# A nanobody against a Flavobacteriaceae Lcl C-terminal domain-containing protein

Target sequence: MKQKLNILLAFLLLTTVNSFAQGKGDTTTKYSIGQNVPELGGIVFYLDATGKHGLVCAPQDQSTGSQWHYGAFTNTKSYDSIVGTGKANTSKIIVSQGVKPYAAKLCYDLELNGFSDWYLPSKKELSLMFSNIGRGAKSPNTNIGNFASDFYWSSTELDLNFAWAQYFLIGNIFTDLKNHECRVRAVRSF

Starting nanobody (VHH): QVQLQESGGGLVQAGGSLRLSCAASGFDVRNYIMGWYRQAPGKEREFVAWIFVFGQTAYADSVKGRFTISRDNAKNTVYLQMNSLKPEDTAVYYCARKGTRSGRERYYWGQGTQVTVSS

The site on this Lcl C-terminal domain-containing protein consists of strands bearing the aromatic residues F151, F162, Y167 and F174, together with nearby loops. The target also presents acidic side chains at D150, D176 and E181. The binder meets the aromatic surface with I33 in CDR1, F47 in the framework, and W50, F52, V53 and F54 in CDR2, while its CDR3 reaches the acidic residues.

Numbering runs sequentially along each chain and follows no antibody scheme. All structures and effects described here are computed predictions, plausible but untested. Each design is made from the best one so far, the incumbent, and compared with it.

## I33K

If you make I33K in this binder, predicted binding to the target stays about level. Lysine keeps isoleucine's contacts with target F151 and F174 and adds a salt bridge to target D176. However, binder K98 loses its own bridge to that aspartate, among other changes, so the new charge may simply replace an existing one. The starting design remains the incumbent.

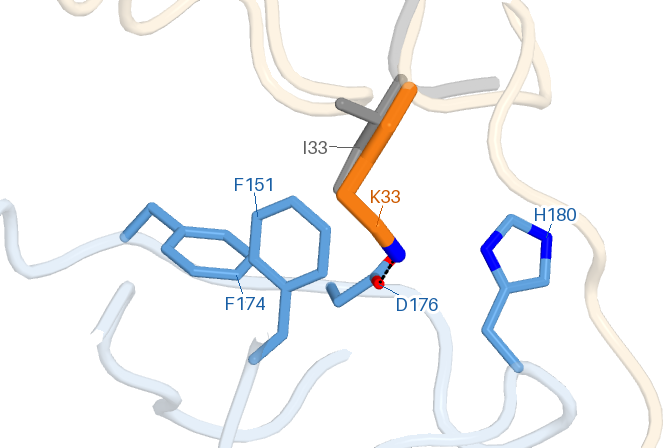
I33K beside target F151, F174, D176 and H180, with the old side chain gray, the new one orange and target residues blue. Throughout, dashed lines are the polar contacts of just the one model drawn; the discussion ignores those that don't recur across predictions.

## K98F/T100Y/R101N

Applied to this binder, K98F/T100Y/R101N is predicted to be highly detrimental to binding. In CDR3, F98 touches target F151 and C182 but cannot reproduce lysine's salt bridge to D176 or hydrogen bond to the E181 backbone. Y100 still meets target H180, while N101 loses arginine's contact with target Q67 and its backbone hydrogen bond to E181. Lost polar pairing is a likely cost, though no swap is isolated.

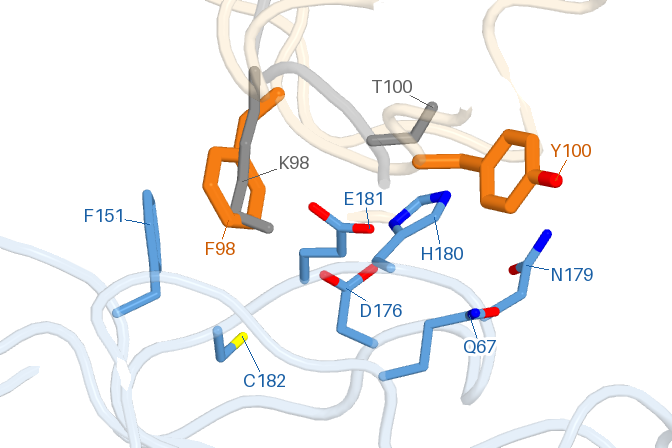
K98F and T100Y near target F151, D176, H180, E181 and C182.

## W50K/F54V/R106N

With W50K/F54V/R106N, the binder's predicted affinity falls steeply, and it can no longer be placed reliably on the target. In the incumbent, W50 lies against target F151 and Y167, F54 against target F162, and R106 pairs with target D150. Removing both rings plausibly leaves too little surface to match the aromatic site.

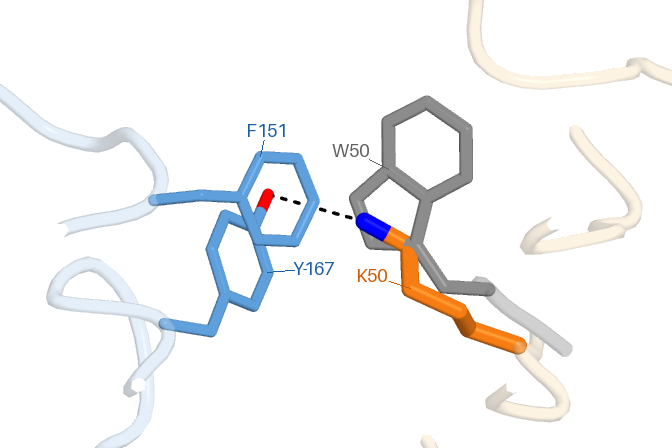
W50K with target F151 and Y167.

## F52L/F54Y

If you make F52L/F54Y, modelled binding goes down sharply, with no dependable bound arrangement. Binder F52 ordinarily rests against target F151, N172 and F174. Leucine is hydrophobic too but lacks a flat ring, which may matter here. The hydroxyl added at binder position 54, beside target F162, could also contribute.

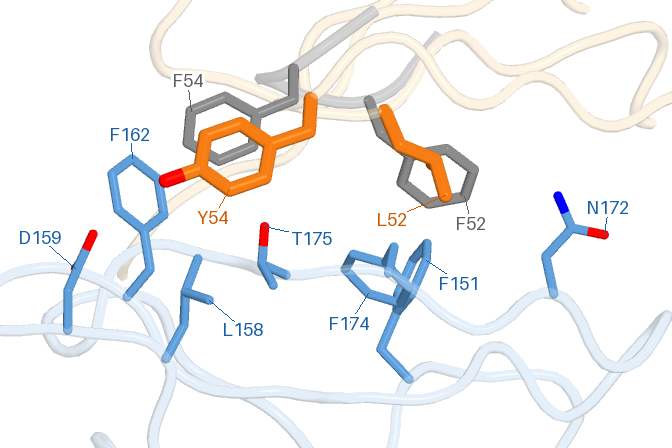
F52L and F54Y near target F151, F162, N172 and F174.

## F52V/T100Q

F52V/T100Q is predicted to be very damaging to binding. The complex is too uncertain for new contacts to be read. Valine is probably too short to span target F151 and F174 as phenylalanine does, but the design also changes binder T100, which lies against target H180.

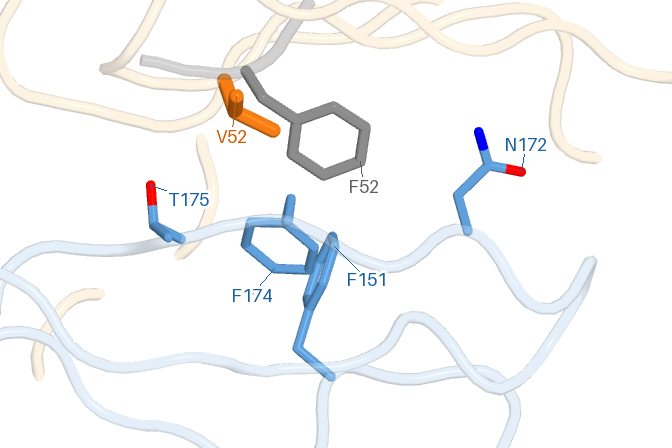
F52V with target F151, N172, F174 and T175.

## F52W/R101F

With F52W/R101F, computed affinity falls. W52 retains phenylalanine's partners and also reaches target Y167. F101 touches target Q67 and E181, and its backbone hydrogen bond moves from target E181 to N179. These contacts do not explain the loss, but they show that touching more of the target need not improve a design.

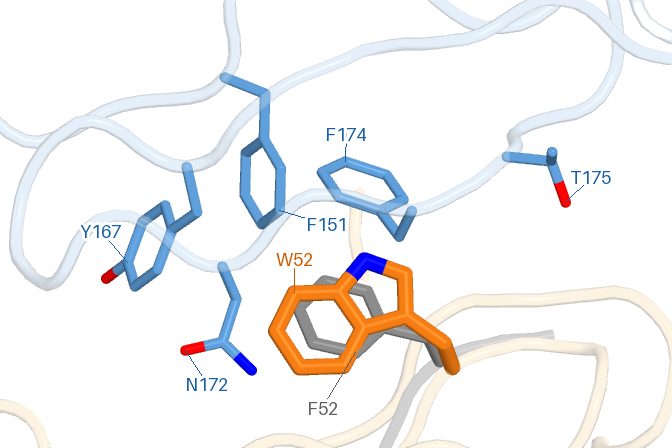
F52W among target F151, Y167, N172 and F174.

## W50M/R106N

If you make W50M/R106N, binding is expected to go down. Methionine still touches target F151 and Y167 but lacks the indole NH for the hydrogen bond to Y167. N106 gives up arginine's links to target D150 and the T64 backbone. Binder I33 and F52 also lose touch with target F151, suggesting a looser aromatic cluster.

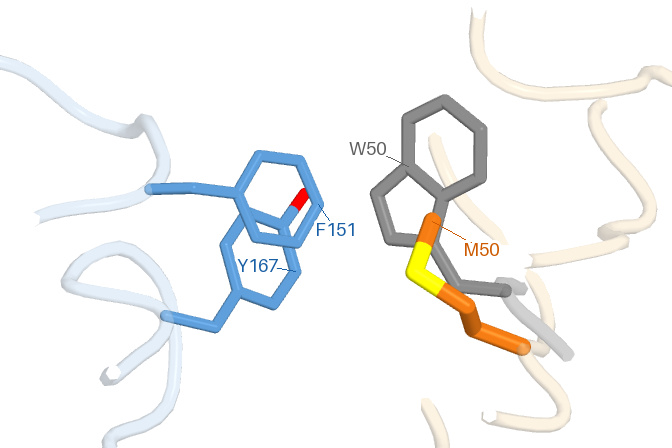
W50M beside target F151 and Y167.

## F52R/T57M/R106G

Applied to this binder, F52R/T57M/R106G is predicted to be severely detrimental, leaving no trustworthy placement. The swaps put a charge where F52 meets target F151 and F174, enlarge T57, which only grazes target N172, and remove the side chain paired with target D150. Any of these could contribute.

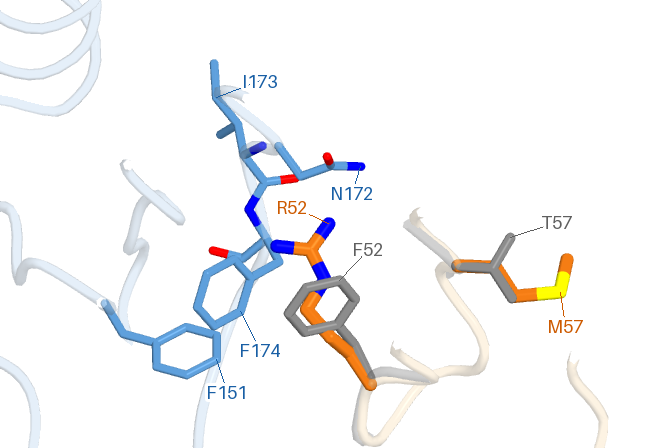
F52R and T57M laid onto the earlier design's pose, near target F151, N172, I173 and F174.

## F52L/T57N/Y59S

With F52L/T57N/Y59S, predicted affinity drops a long way, and the binding geometry becomes uncertain. In the incumbent, T57 and Y59 only brush target N172 and I170, respectively. Losing the far more engaged F52 ring is therefore the likeliest cause, although the other CDR2 swaps could alter the loop's shape.

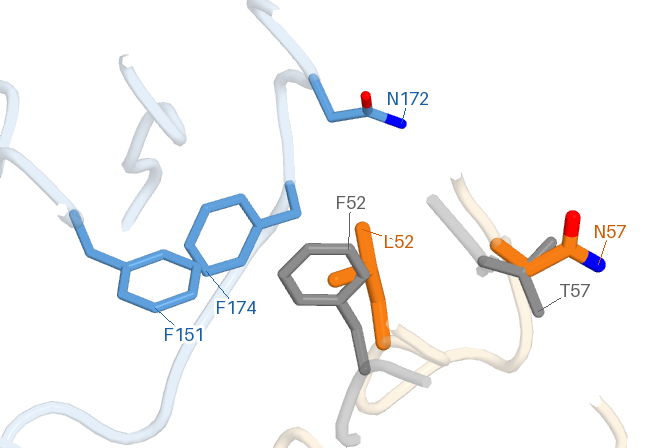
F52L and T57N with target F151, N172 and F174.

## F54R/Q56E/R106E

If you make F54R/Q56E/R106E, predicted binding goes up, and this design becomes the incumbent. R54 keeps the contact with target F162, reaches L158 and hydrogen-bonds to T175. Arginine can suit such a mixed surface because it joins a nonpolar stem to a polar tip. E56, like the glutamine before it, makes only glancing contact.

E106 turns a repulsion from target R183 into a salt bridge, but now sits near the like charge of target D150, arginine's former partner. Binder K98 meanwhile switches its salt bridge from target D176 to D150. The gain belongs to the three swaps together.

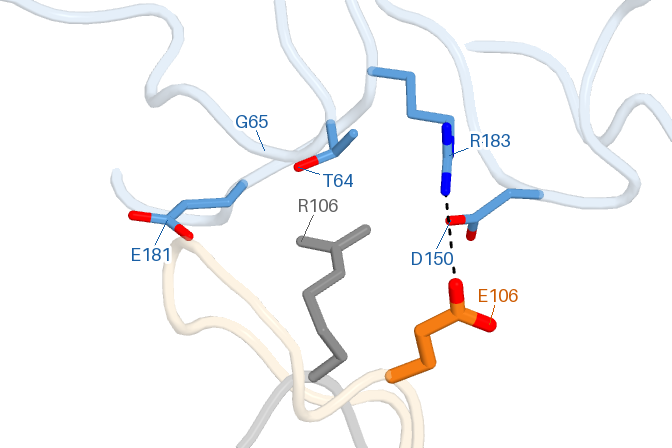
R106E near target T64, G65, D150, E181 and R183.

## R54L

Applied to the new incumbent, R54L is predicted to be strongly detrimental to binding. Leucine still touches target F162 but loses L158 and the hydrogen bond to T175. Elsewhere, binder V53 leaves target L177 and binder K98 loses its bridge to target D150. This lone swap suggests that position 54 needs reach and polarity as well as hydrophobic surface.

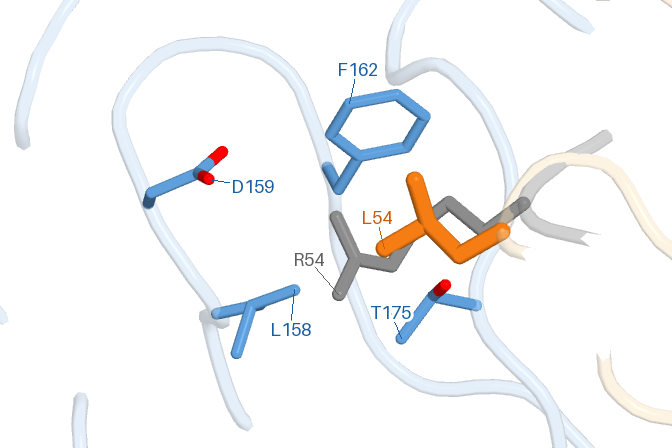
R54L with target L158, D159, F162 and T175.

## W50Y/F52P/R101E

With W50Y/F52P/R101E, modelled affinity falls heavily, and no credible complex emerges. Both binder rings that meet target F151 from CDR2 are altered: one shrinks, and the other gives way to proline, which may also distort the backbone. E101 adds negative charge at a position whose backbone bonds to target E181. Their effects cannot be separated.

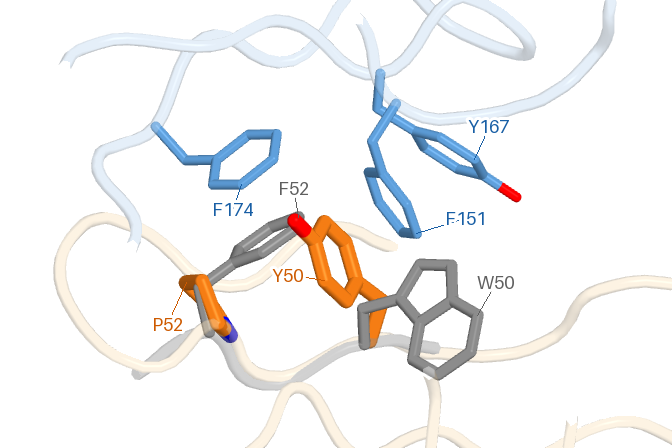
W50Y and F52P laid onto the earlier design's pose, beside target F151, Y167 and F174.

## I33K

If you make I33K in the current incumbent, computed binding goes up, and the swap is carried forward. Lysine gives up the contact with target F174, keeps F151 and forms a salt bridge with D176.

In the starting design, the same swap displaces binder K98 from that aspartate. Here K98 has already moved to target D150, so the new bridge probably adds to the interface without costing another. A swap's value can depend on what its neighbours are doing.

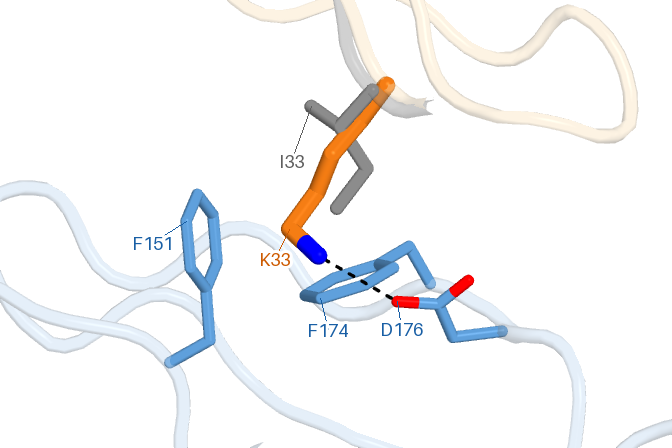
I33K with target F151, F174 and D176.

## F52Y

F52Y is predicted to be highly detrimental to this binder. Phenylalanine lies against target F151 and F174, whereas tyrosine holds no lasting contact and the binder shifts position. Only a hydroxyl has been added, so this spot probably lacks either the room or a polar partner for it.

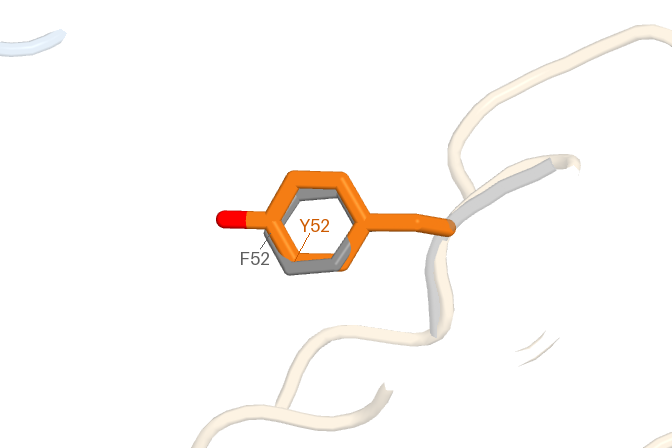
F52Y with the old binder laid onto the new pose, where no target residue is near enough to draw.

## E56L

With E56L, predicted affinity falls. In the present incumbent, E56 hydrogen-bonds to both the backbone and the side chain of target T175. Leucine trades these bonds for a nonpolar contact with target F174, which apparently does not repay the loss.

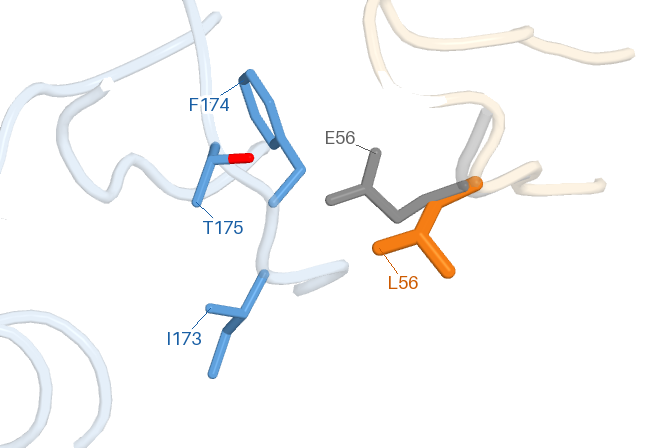
E56L beside target I173, F174 and T175.

## W50S/Y59R/E106M

If you make W50S/Y59R/E106M, expected binding goes down drastically, and the binder has no well-defined position. Methionine removes a like charge near target D150, and binder Y59 has little contact to lose. Serine, however, cannot cover target F151 and Y167 as W50 does, which makes it the main suspect.

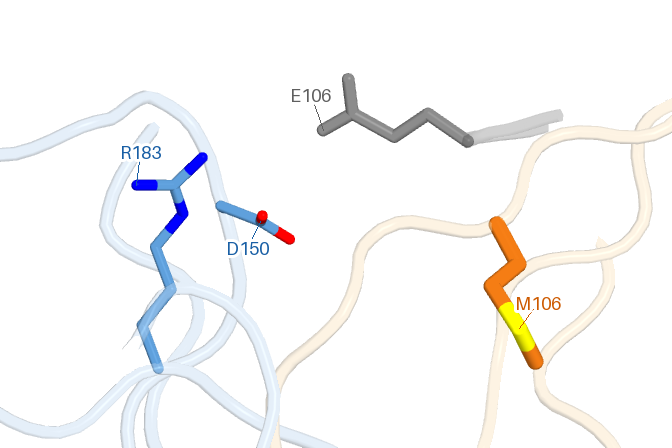
E106M laid onto the earlier design's pose, near target D150 and R183.

## R54D

Applied to this binder, R54D is predicted to be very harmful to binding. Aspartate touches and hydrogen-bonds to target T175 but loses arginine's contacts with L158 and F162. Binder Y37 also loses a hydrogen bond to target Y167. Leucine and aspartate thus each preserve part of arginine's role, and neither part seems sufficient alone.

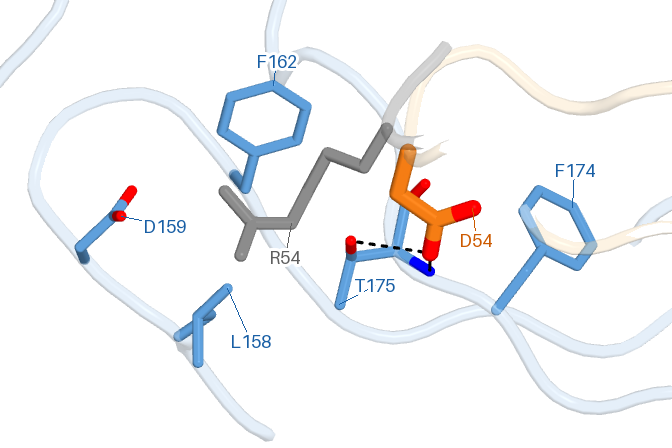
R54D among target L158, D159, F162, F174 and T175.

## E105T/Y107F

With E105T/Y107F, predicted affinity rises, and both swaps are kept. Neither new CDR3 residue makes a persistent target contact. Beforehand, E105 makes none either, and Y107 only skims target S149 and D150. New contacts appear nearby, between binder T100 and target E181 and between binder R101 and target G65. The loop may settle more favorably, but direct contacts do not explain the gain or assign it to either swap.

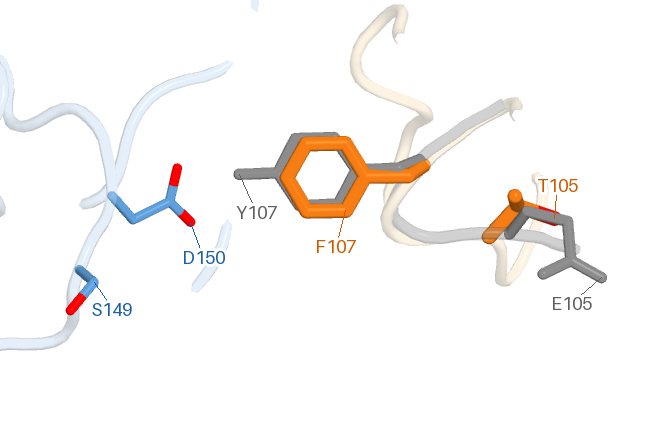
E105T and Y107F with target S149 and D150.

## The resulting binder

The best design carries I33K/F54R/Q56E/E105T/R106E/Y107F. It is predicted to bind far better than the starting nanobody, and its interface is modelled with confidence.

Final sequence: QVQLQESGGGLVQAGGSLRLSCAASGFDVRNYKMGWYRQAPGKEREFVAWIFVRGETAYADSVKGRFTISRDNAKNTVYLQMNSLKPEDTAVYYCARKGTRSGRTEFYWGQGTQVTVSS

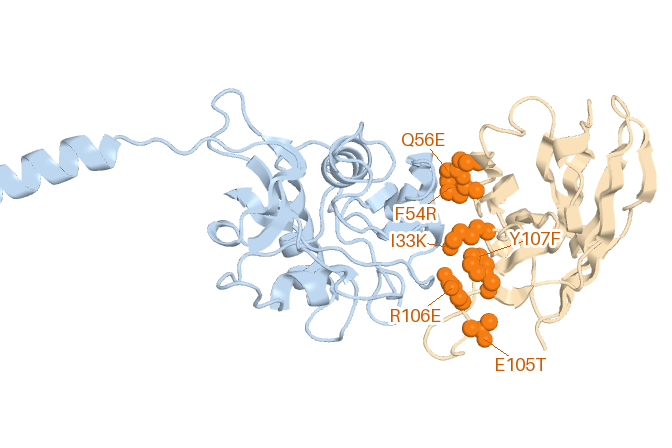
The whole final complex, with the target pale blue, the binder pale orange and the side chains changed from the start as orange spheres.

## What this target wants from a binder

The predictions favor an aromatic core, with binder W50 against target F151 and Y167, binder F52 against target F151 and F174, and framework F47 against target Y167, L169 and I170. Every design that replaces W50 or F52 fares worse, although only F52Y tests such a swap alone. Keep tryptophan and phenylalanine there, and distrust even conservative replacements.

Around that core, the predictions favor polar residues with specific partners. Binder position 54 does best with arginine, which lies along target L158 and F162 while bonding to T175. Avoid leucine or aspartate there. At binder position 56, glutamate is preferred to leucine, probably for its ability to accept hydrogen bonds. Lysines at binder positions 33 and 98 appear most useful when each has its own aspartate, target D176 and D150 respectively.

In CDR3, T105, E106 and F107 are favored only as parts of combined swaps, and E106 still sits near the like charge of target D150. The better-supported preferences are to preserve the aromatic core, give position 54 both reach and a polar tip, and avoid making two lysines compete for one acidic partner.